The target is a DUF2480 family protein from the Bacteroidota/Chlorobiota group.

Target sequence: MITNKIQSNKKLIAIDIAKSFGSEFPLKSLDITPWLYKGLLLKEDLFREGINQHNWQEYQKSYLCIEINKDALIAPWAYMLLVEKGKRYARDIFFTNPLKAHVQLIKMNIDEADFSVYKEKYVLLKGCSNKSVTPEIYAYITKKLIGIAKKIMYGEACSFVPVYIGQAEKQT

Starting minibinder sequence: MDYKYVFELYKQLKHQEIIDMAENNPEELQYFLDQLDEYIEKFSEDNQEEVKKFIRVARRLLKILEEQ

Structure prediction before any mutation:
């Protein structure tokens, strides 16, 4: 009887990807261009002075995003100095814009999560209009769920697309 | 100038040396950038993008300093 399976299905878990794996803290940007010679090149004393005068305490309970201007030459030692100072305050540091940093953070949170809770479950994946929940993120989490979940589905409540059916649960 | 010598010099340059040349010997830096640009096709594709960016940034620096 097909109807009883839907009504009695206590195996269904909806994952709001942004809520479950998104950032709990603000992502804040830092522009280092003022610390560069003519906004273009590293001069060690100028760069160190910028670091030393900056208010790093504002990154407490935040993620720090440092997008390097593509039209500037930044040597690896400058990245190392930024990490050395910024890690004392920020929860983590990303060398990209906040949107891409949030995508990377979602992947990291997915990697750290215990997926055994989805064992034998019907899992519905939703993005809830979050720009950081890209098609790649849906694929990323699907990769982690295959072999664990009984069924994986995409969409909002009115639009389900079956993606994977485990062992014996192929259809009605 | 030998393209191998030009590429070895490029690999050895530090940012402070580029700044010093731009400030004190801008014509020498301009000539070096022109040589790099002439030989760009001899680099690997990955190195070509790196060198193109270096040329672009260094030429912009020269322009900024000329306008002072």
């Amino acid at each position: 009887m097909i109807t009883n399976k839907i009504q009695s299905n206590k195996k269904l878990i909806a994952i709001d990807i942004a809520k479950s794996f998104g950032s709990e803290f603000p992502l804040k940007s830092l522009d280092i261009t003022p610390w560069l010679y003519k906004g273009l090149l590293l001069k060690e004393d100028l760069f160190r002075e910028g670091i030393n005068q900056h208010n790093w305490q504002e990154y407490q309970k935040s993620y720090l995003c440092i997008e390097i201007n593509k039209d500037a030459l930044i040597a690896p030692w400058a990245y190392m100095l930024l990490v050395e100072k910024g890690k004392r305050y920020a929860r983590d540091i990303f060398f990209t814009n906040p949107l891409k940093a949030h995508v990377q953070l979602i992947k990291m949170n997915i990697d750290e999560a215990d997926f055994s809770v989805y064992k034998e479950k019907y899992v519905l994946l939703k993005g809830c209009s979050n720009k950081s929940v890209t098609p790649e993120i849906y694929a990323y989490i699907t990769k982690k769920l295959i072999g664990i979940a009984k069924k994986i589905m995409y969409g909002e409540a009115c639009s389900f697309v079956p993606v994977y059916i485990g062992q014996a649960e192929k259809q009605t | 100038m030998d393209y191998k010598y030009v590429f070895e010099l490029y690999k050895q340059l530090k940012h402070q040396e580029i700044i010093d040349m731009a400030e004190n010997n801008p014509e020498e830096l301009q000539y070096f950038l022109d040589q790099l640009d002439e030989y760009i096709e001899k680099f690997s594709e990955d190195n070509q993008e790196e060198v193109k960016k270096f040329i672009r940034v260094a030429r912009r620096l020269l322009k900024i300093l000329e306008e002072q």

All structures and binding outcomes here are computed predictions, and none has been measured.

## Step 1

How does predicted binding shift, if at all, with the binder mutations Val57Lys + Leu65Ile?

It drops sharply, and no reliable complex emerges. In the parent, here the starting design, Val57 on helix 4 meets target Leu40, Leu41 and Leu73, while Leu65 only grazes the target. Burying a charge among leucines is a plausible cause, though the mutations are not separated.

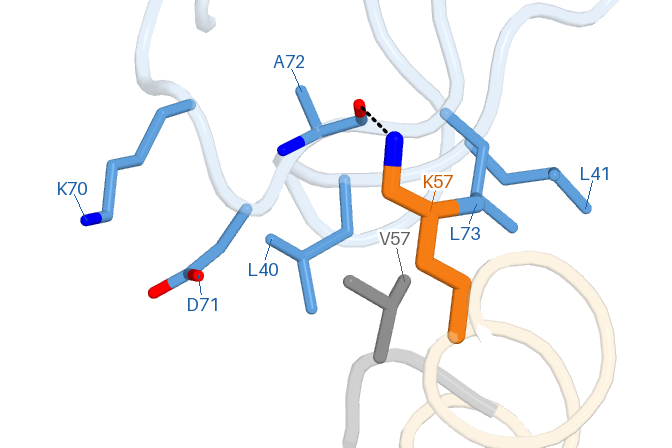
Val57Lys is shown with the old side chain gray, the new one orange, and target residues, including Leu40, Leu41 and Leu73, blue. Here and below, any dashes link polar atoms that lie close in one sampled model; the text follows the consensus of the predictions, so the two can differ.

## Step 2

Is Ile19Leu expected to reinforce the interaction?

No, it likely undermines it badly. Ile19, on binder helix 2, touches target Tyr37, Leu41 and Lys43. Leucine keeps only Tyr37, and other hydrophobic contacts lapse too. The side chains are isomers, so shape seems to matter.

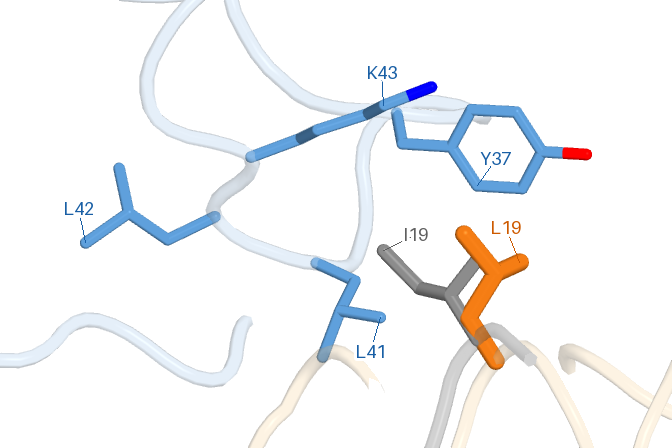
Ile19Leu is shown with target Tyr37, Leu41 and Lys43.

## Step 3

Does Lys53Phe + Phe54Trp favour or disfavour predicted binding?

It disfavours it. On helix 4, Phe53 lies along target residues 70 to 73, but Lys53's hydrogen bonds to the backbone of target Lys70 and Ala72 vanish, a possible cause. Position 54 touches target Leu73 with either ring.

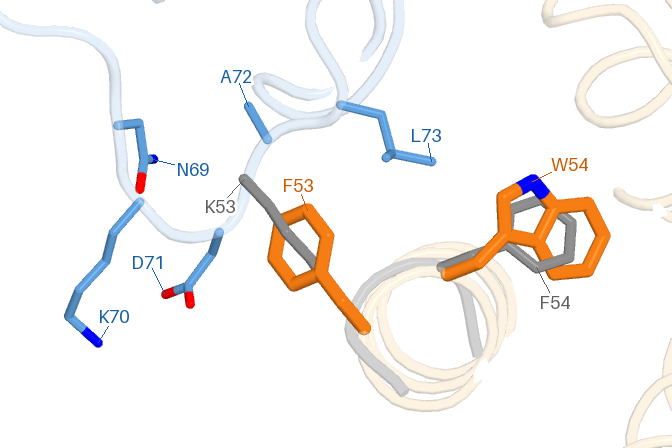
Lys53Phe + Phe54Trp is shown with target Lys70, Ala72 and Leu73.

## Step 4

Does Glu66Ala hurt predicted binding?

No, it is essentially unchanged. Neither residue at this late helix 4 position holds a lasting target contact. The mutation is not kept.

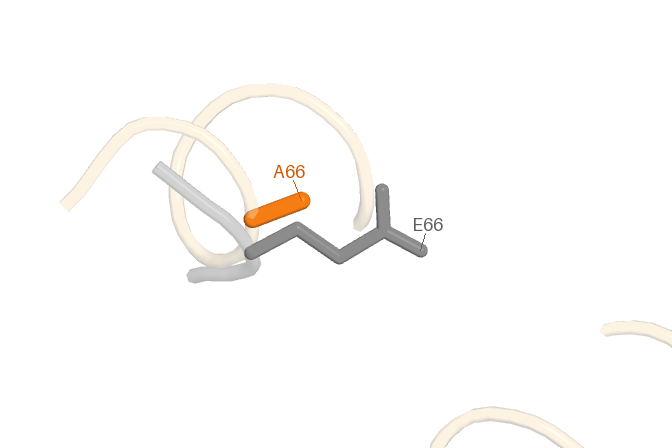
Glu66Ala is shown with no target residue close enough to draw.

## Step 5

Which way, if any, does modelled binding move with Val57Trp + Leu61Phe?

It moves far downward, leaving no dependable bound structure. The parent's Val57 sits against target leucines, and its Leu61 against target Tyr37 and Lys38. Two larger rings may crowd this face of helix 4.

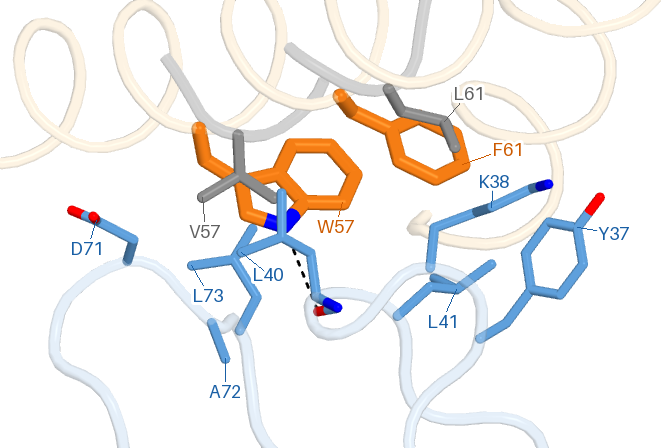
Val57Trp + Leu61Phe is shown with target Tyr37, Leu40, Leu41 and Leu73.

## Step 6

Is Arg60Leu + Leu61Trp predicted to strengthen the interaction?

No, it likely weakens it severely, and the binder's placement becomes uncertain. Leucine cannot reproduce Arg60's salt bridge to target Asp71, and tryptophan adds bulk where Leu61 meets target Tyr37 and Lys38. Either could be responsible.

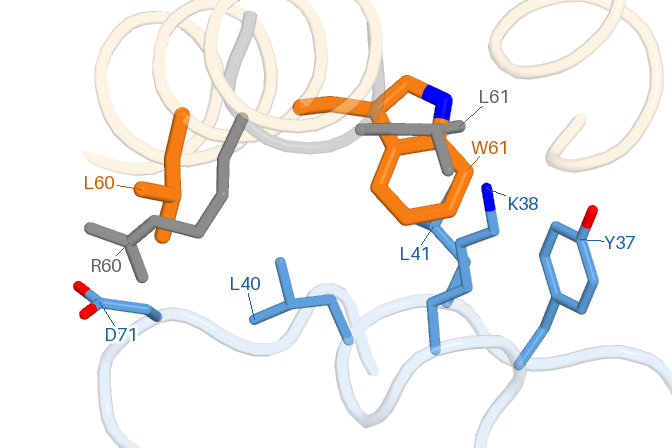
Arg60Leu + Leu61Trp is shown with target Tyr37, Lys38 and Asp71.

## Step 7

Do the predictions favour or disfavour Lys53Ile?

They disfavour it. Isoleucine only brushes target Lys70 and Leu73, and the backbone hydrogen bonds disappear. As in step 3, a nonpolar side chain seems a poor partner for exposed backbone.

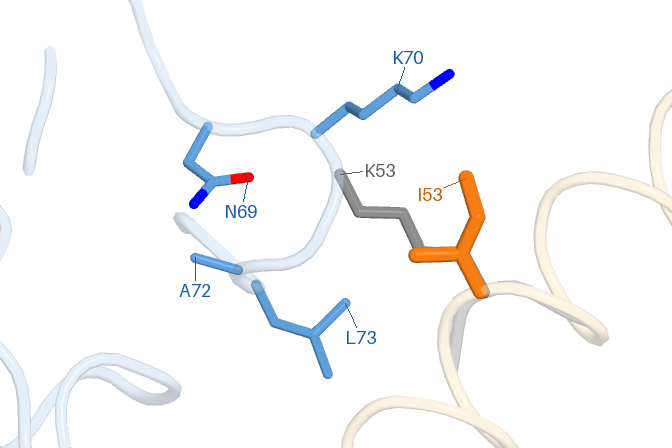
Lys53Ile is shown with target Lys70, Ala72 and Leu73.

## Step 8

Does His15Phe hurt modelled binding?

No, it helps, and this design becomes the parent. His15, on helix 2, touches target Leu41, Leu42 and Leu73 and hydrogen-bonds to Leu42's backbone. Phenylalanine gives up that bond and Leu41 but adds target Ile74 and Ala75, while binder Ile18 and Leu61 pick up Leu41. A nonpolar ring probably suits this hydrophobic patch better.

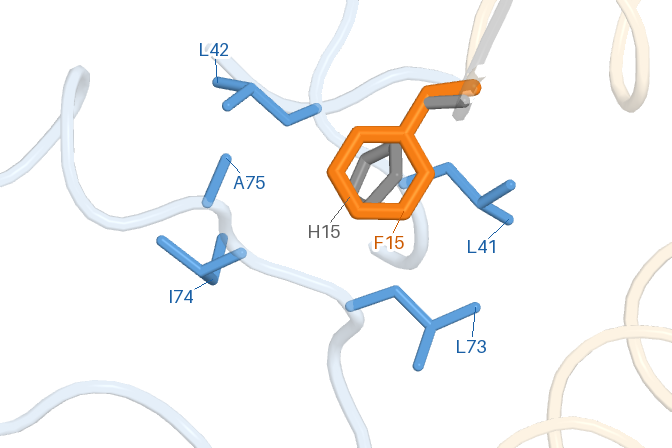
His15Phe is shown with target Leu42, Leu73, Ile74 and Ala75.

## Step 9

How does computed binding shift, if at all, with Ile19Glu?

It falls steeply. Glutamate retains target Tyr37 and Lys43 and even forms a salt bridge with the lysine, but binder Phe15 loses target Leu42 and Leu73. The charge pair apparently cannot repay the disturbed hydrophobic fit.

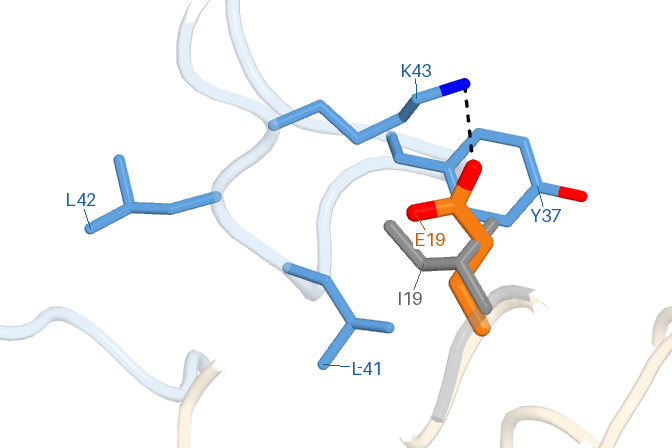
Ile19Glu is shown with target Tyr37 and Lys43.

## Step 10

Is Leu61Lys expected to reinforce the interaction?

No, it likely undermines it greatly, with no trustworthy complex predicted. The parent's Leu61 rests against target Tyr37, Lys38 and Leu41. Lysine would bring a charge into largely nonpolar surroundings beside another lysine, which may explain the loss.

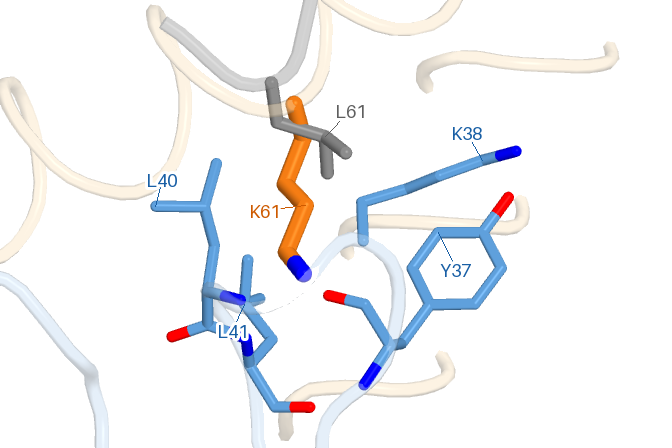
Leu61Lys is overlaid on the parent's pose beside target Tyr37, Lys38 and Leu41.

## Step 11

Does Leu61Met + Gln68Tyr favour or disfavour modelled binding?

It disfavours it. Methionine keeps target Tyr37 and Leu41 but loses Lys38. At the binder's tail, tyrosine loses Gln68's faint touch on that same lysine. Neither mutation can be blamed alone.

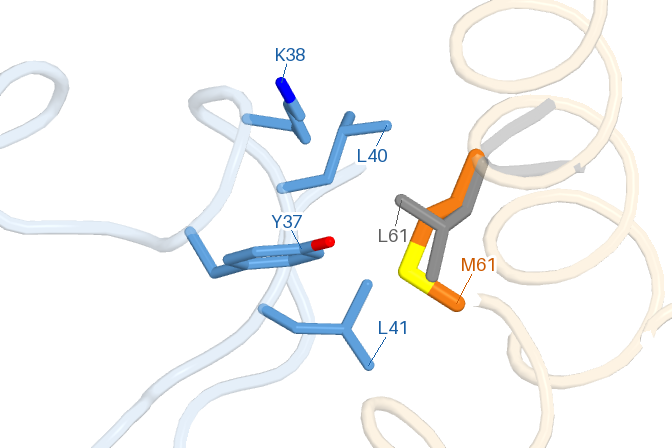
Leu61Met is shown with target Tyr37, Lys38 and Leu41.

## Step 12

Does Leu61Trp alone hurt predicted binding?

Yes, severely, and no convincing bound arrangement remains. Tryptophan is probably too large for leucine's place against target Tyr37, Lys38 and Leu41. Unlike in step 6, binder Arg60 is intact, so this mutation suffices.

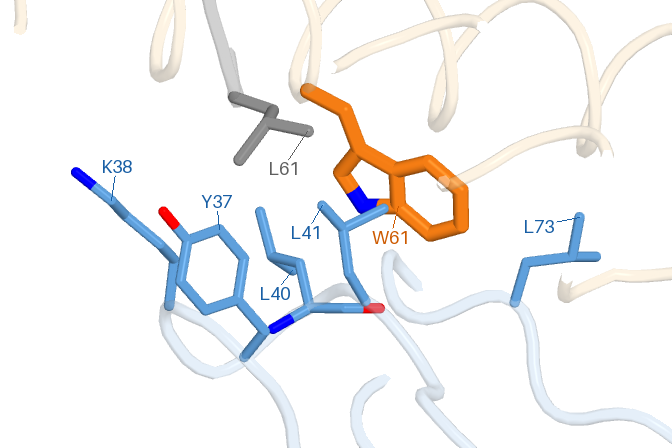
Leu61Trp is shown with target Tyr37, Lys38 and Leu41.

## Step 13

Which way, if any, does predicted binding move with Gln16Leu + Glu23Asp?

It moves far downward. On helix 2, position 16 loses a glancing contact with target Lys43. The shorter Asp23 still hydrogen-bonds to target Tyr37 but no longer lies against it, and binder Phe15 loses target Leu42 and Ile74. The helix may be reseated, through either mutation or both.

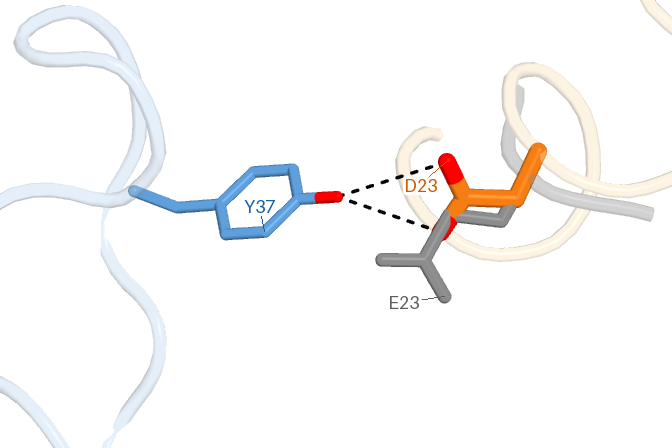
Glu23Asp is shown with target Tyr37.

## Step 14

Is Phe15His + Val51Ala predicted to strengthen the interaction?

No, it likely weakens it. Histidine regains its hydrogen bond to target Leu42 but gives up target Ile74 and Ala75, while position 51 stays off the interface. This agrees with step 8, although Val51Ala may contribute.

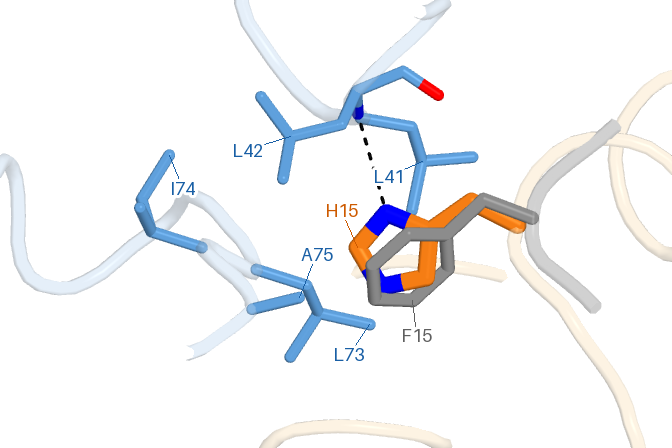
Phe15His is shown with target Leu42, Ile74 and Ala75.

## Step 15

Does Gln68Glu favour or disfavour computed binding?

Neither, it seems, so the parent stays. A faint contact with target Lys38 becomes a salt bridge, but at an exposed, mobile chain end such a pair is probably worth little.

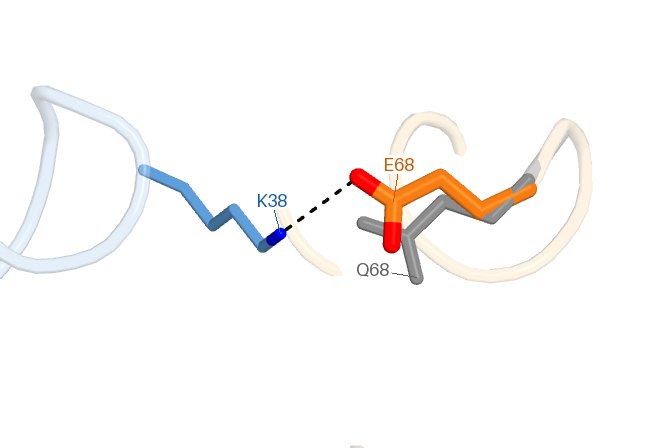
Gln68Glu is shown with target Lys38.

## Step 16

Does Ile19Val hurt modelled binding?

Yes, it does. One carbon smaller, valine keeps target Tyr37 but misses Lys43, and binder Leu61 loses target Leu41. With steps 2 and 9, this suggests that isoleucine's length, branching and nonpolar character all count.

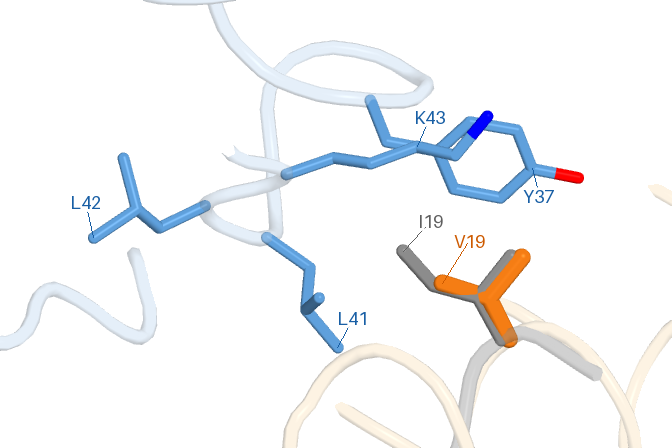
Ile19Val is shown with target Tyr37, Leu41 and Lys43.

## Step 17

How does predicted binding shift, if at all, with Leu13Tyr + Phe32His?

It shifts upward, and both mutations enter the parent. In the loop before helix 2, Leu13 has no lasting target contact, whereas tyrosine reaches target Ala75 and Pro76. Binder Tyr10 also gains target Leu73. Position 32, on helix 3, stays off the interface. Aromatic rings often sit well against proline, but neither mutation is tested alone, so the gain belongs to the pair.

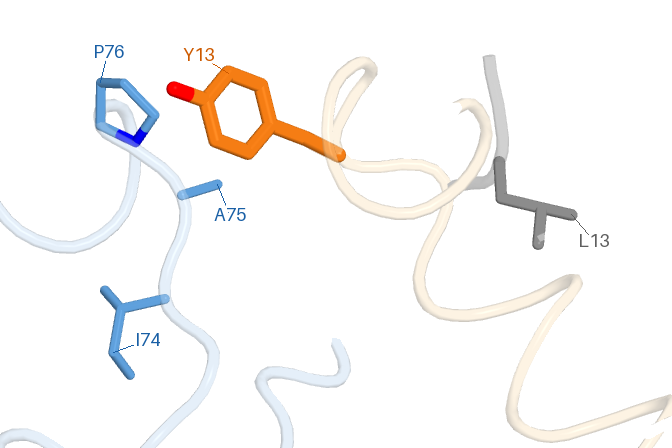
Leu13Tyr is shown with target Ile74, Ala75 and Pro76, the old binder overlaid on the new pose.

## Step 18

Is Glu66Ala + Gln68Glu expected to reinforce the interaction?

No, it likely leaves it as is, and the parent stays. Position 66 remains off the interface, and Glu68 again pairs with target Lys38 without evident benefit, echoing steps 4 and 15.

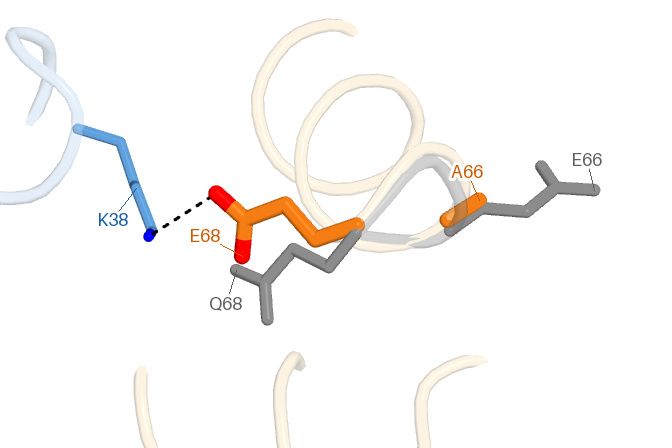
Glu66Ala + Gln68Glu is shown with target Lys38.

## What the predictions favour

The best design carries Leu13Tyr + His15Phe + Phe32His and is predicted to bind far better than the start, with a confidently modelled interface.

Final sequence: MDYKYVFELYKQYKFQEIIDMAENNPEELQYHLDQLDEYIEKFSEDNQEEVKKFIRVARRLLKILEEQ

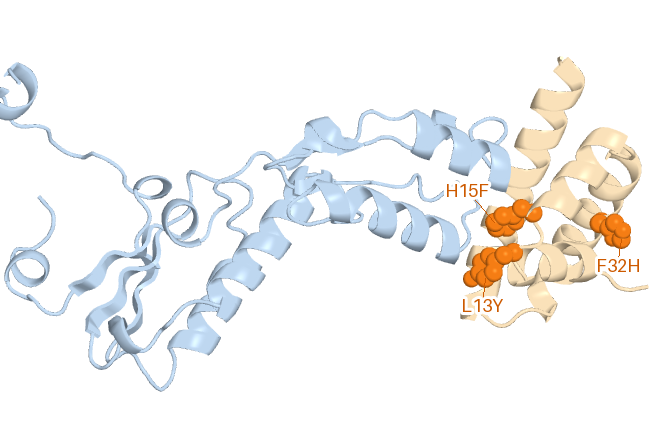
The final complex shows the target in pale blue and the binder in pale orange, with side chains that differ from the start as orange spheres.

The predictions favour a closely fitted hydrophobic face against two target loops, Tyr37 to Lys43 and Lys70 to Ala75. On the binder, that means phenylalanine at 15, isoleucine at 19, leucine at 61 and probably a compact valine at 57. Tyr10, Phe54 and Ile64 add contacts, and Tyr13, favoured together with His32, extends the face to target Pro76.

The favoured designs also keep polar contacts: binder Lys53 with the target backbone, binder Glu23 with target Tyr37, and binder Arg56 with target Asp71.

The predictions argue against charge at binder positions 19 or 61, reshaping or shortening Ile19, tryptophan at 61 and nonpolar replacements for Lys53. Charge or bulk at 57 also looks risky, though it appears only in paired mutations. An added salt bridge brings no predicted gain at the tail and appears no substitute for hydrophobic fit.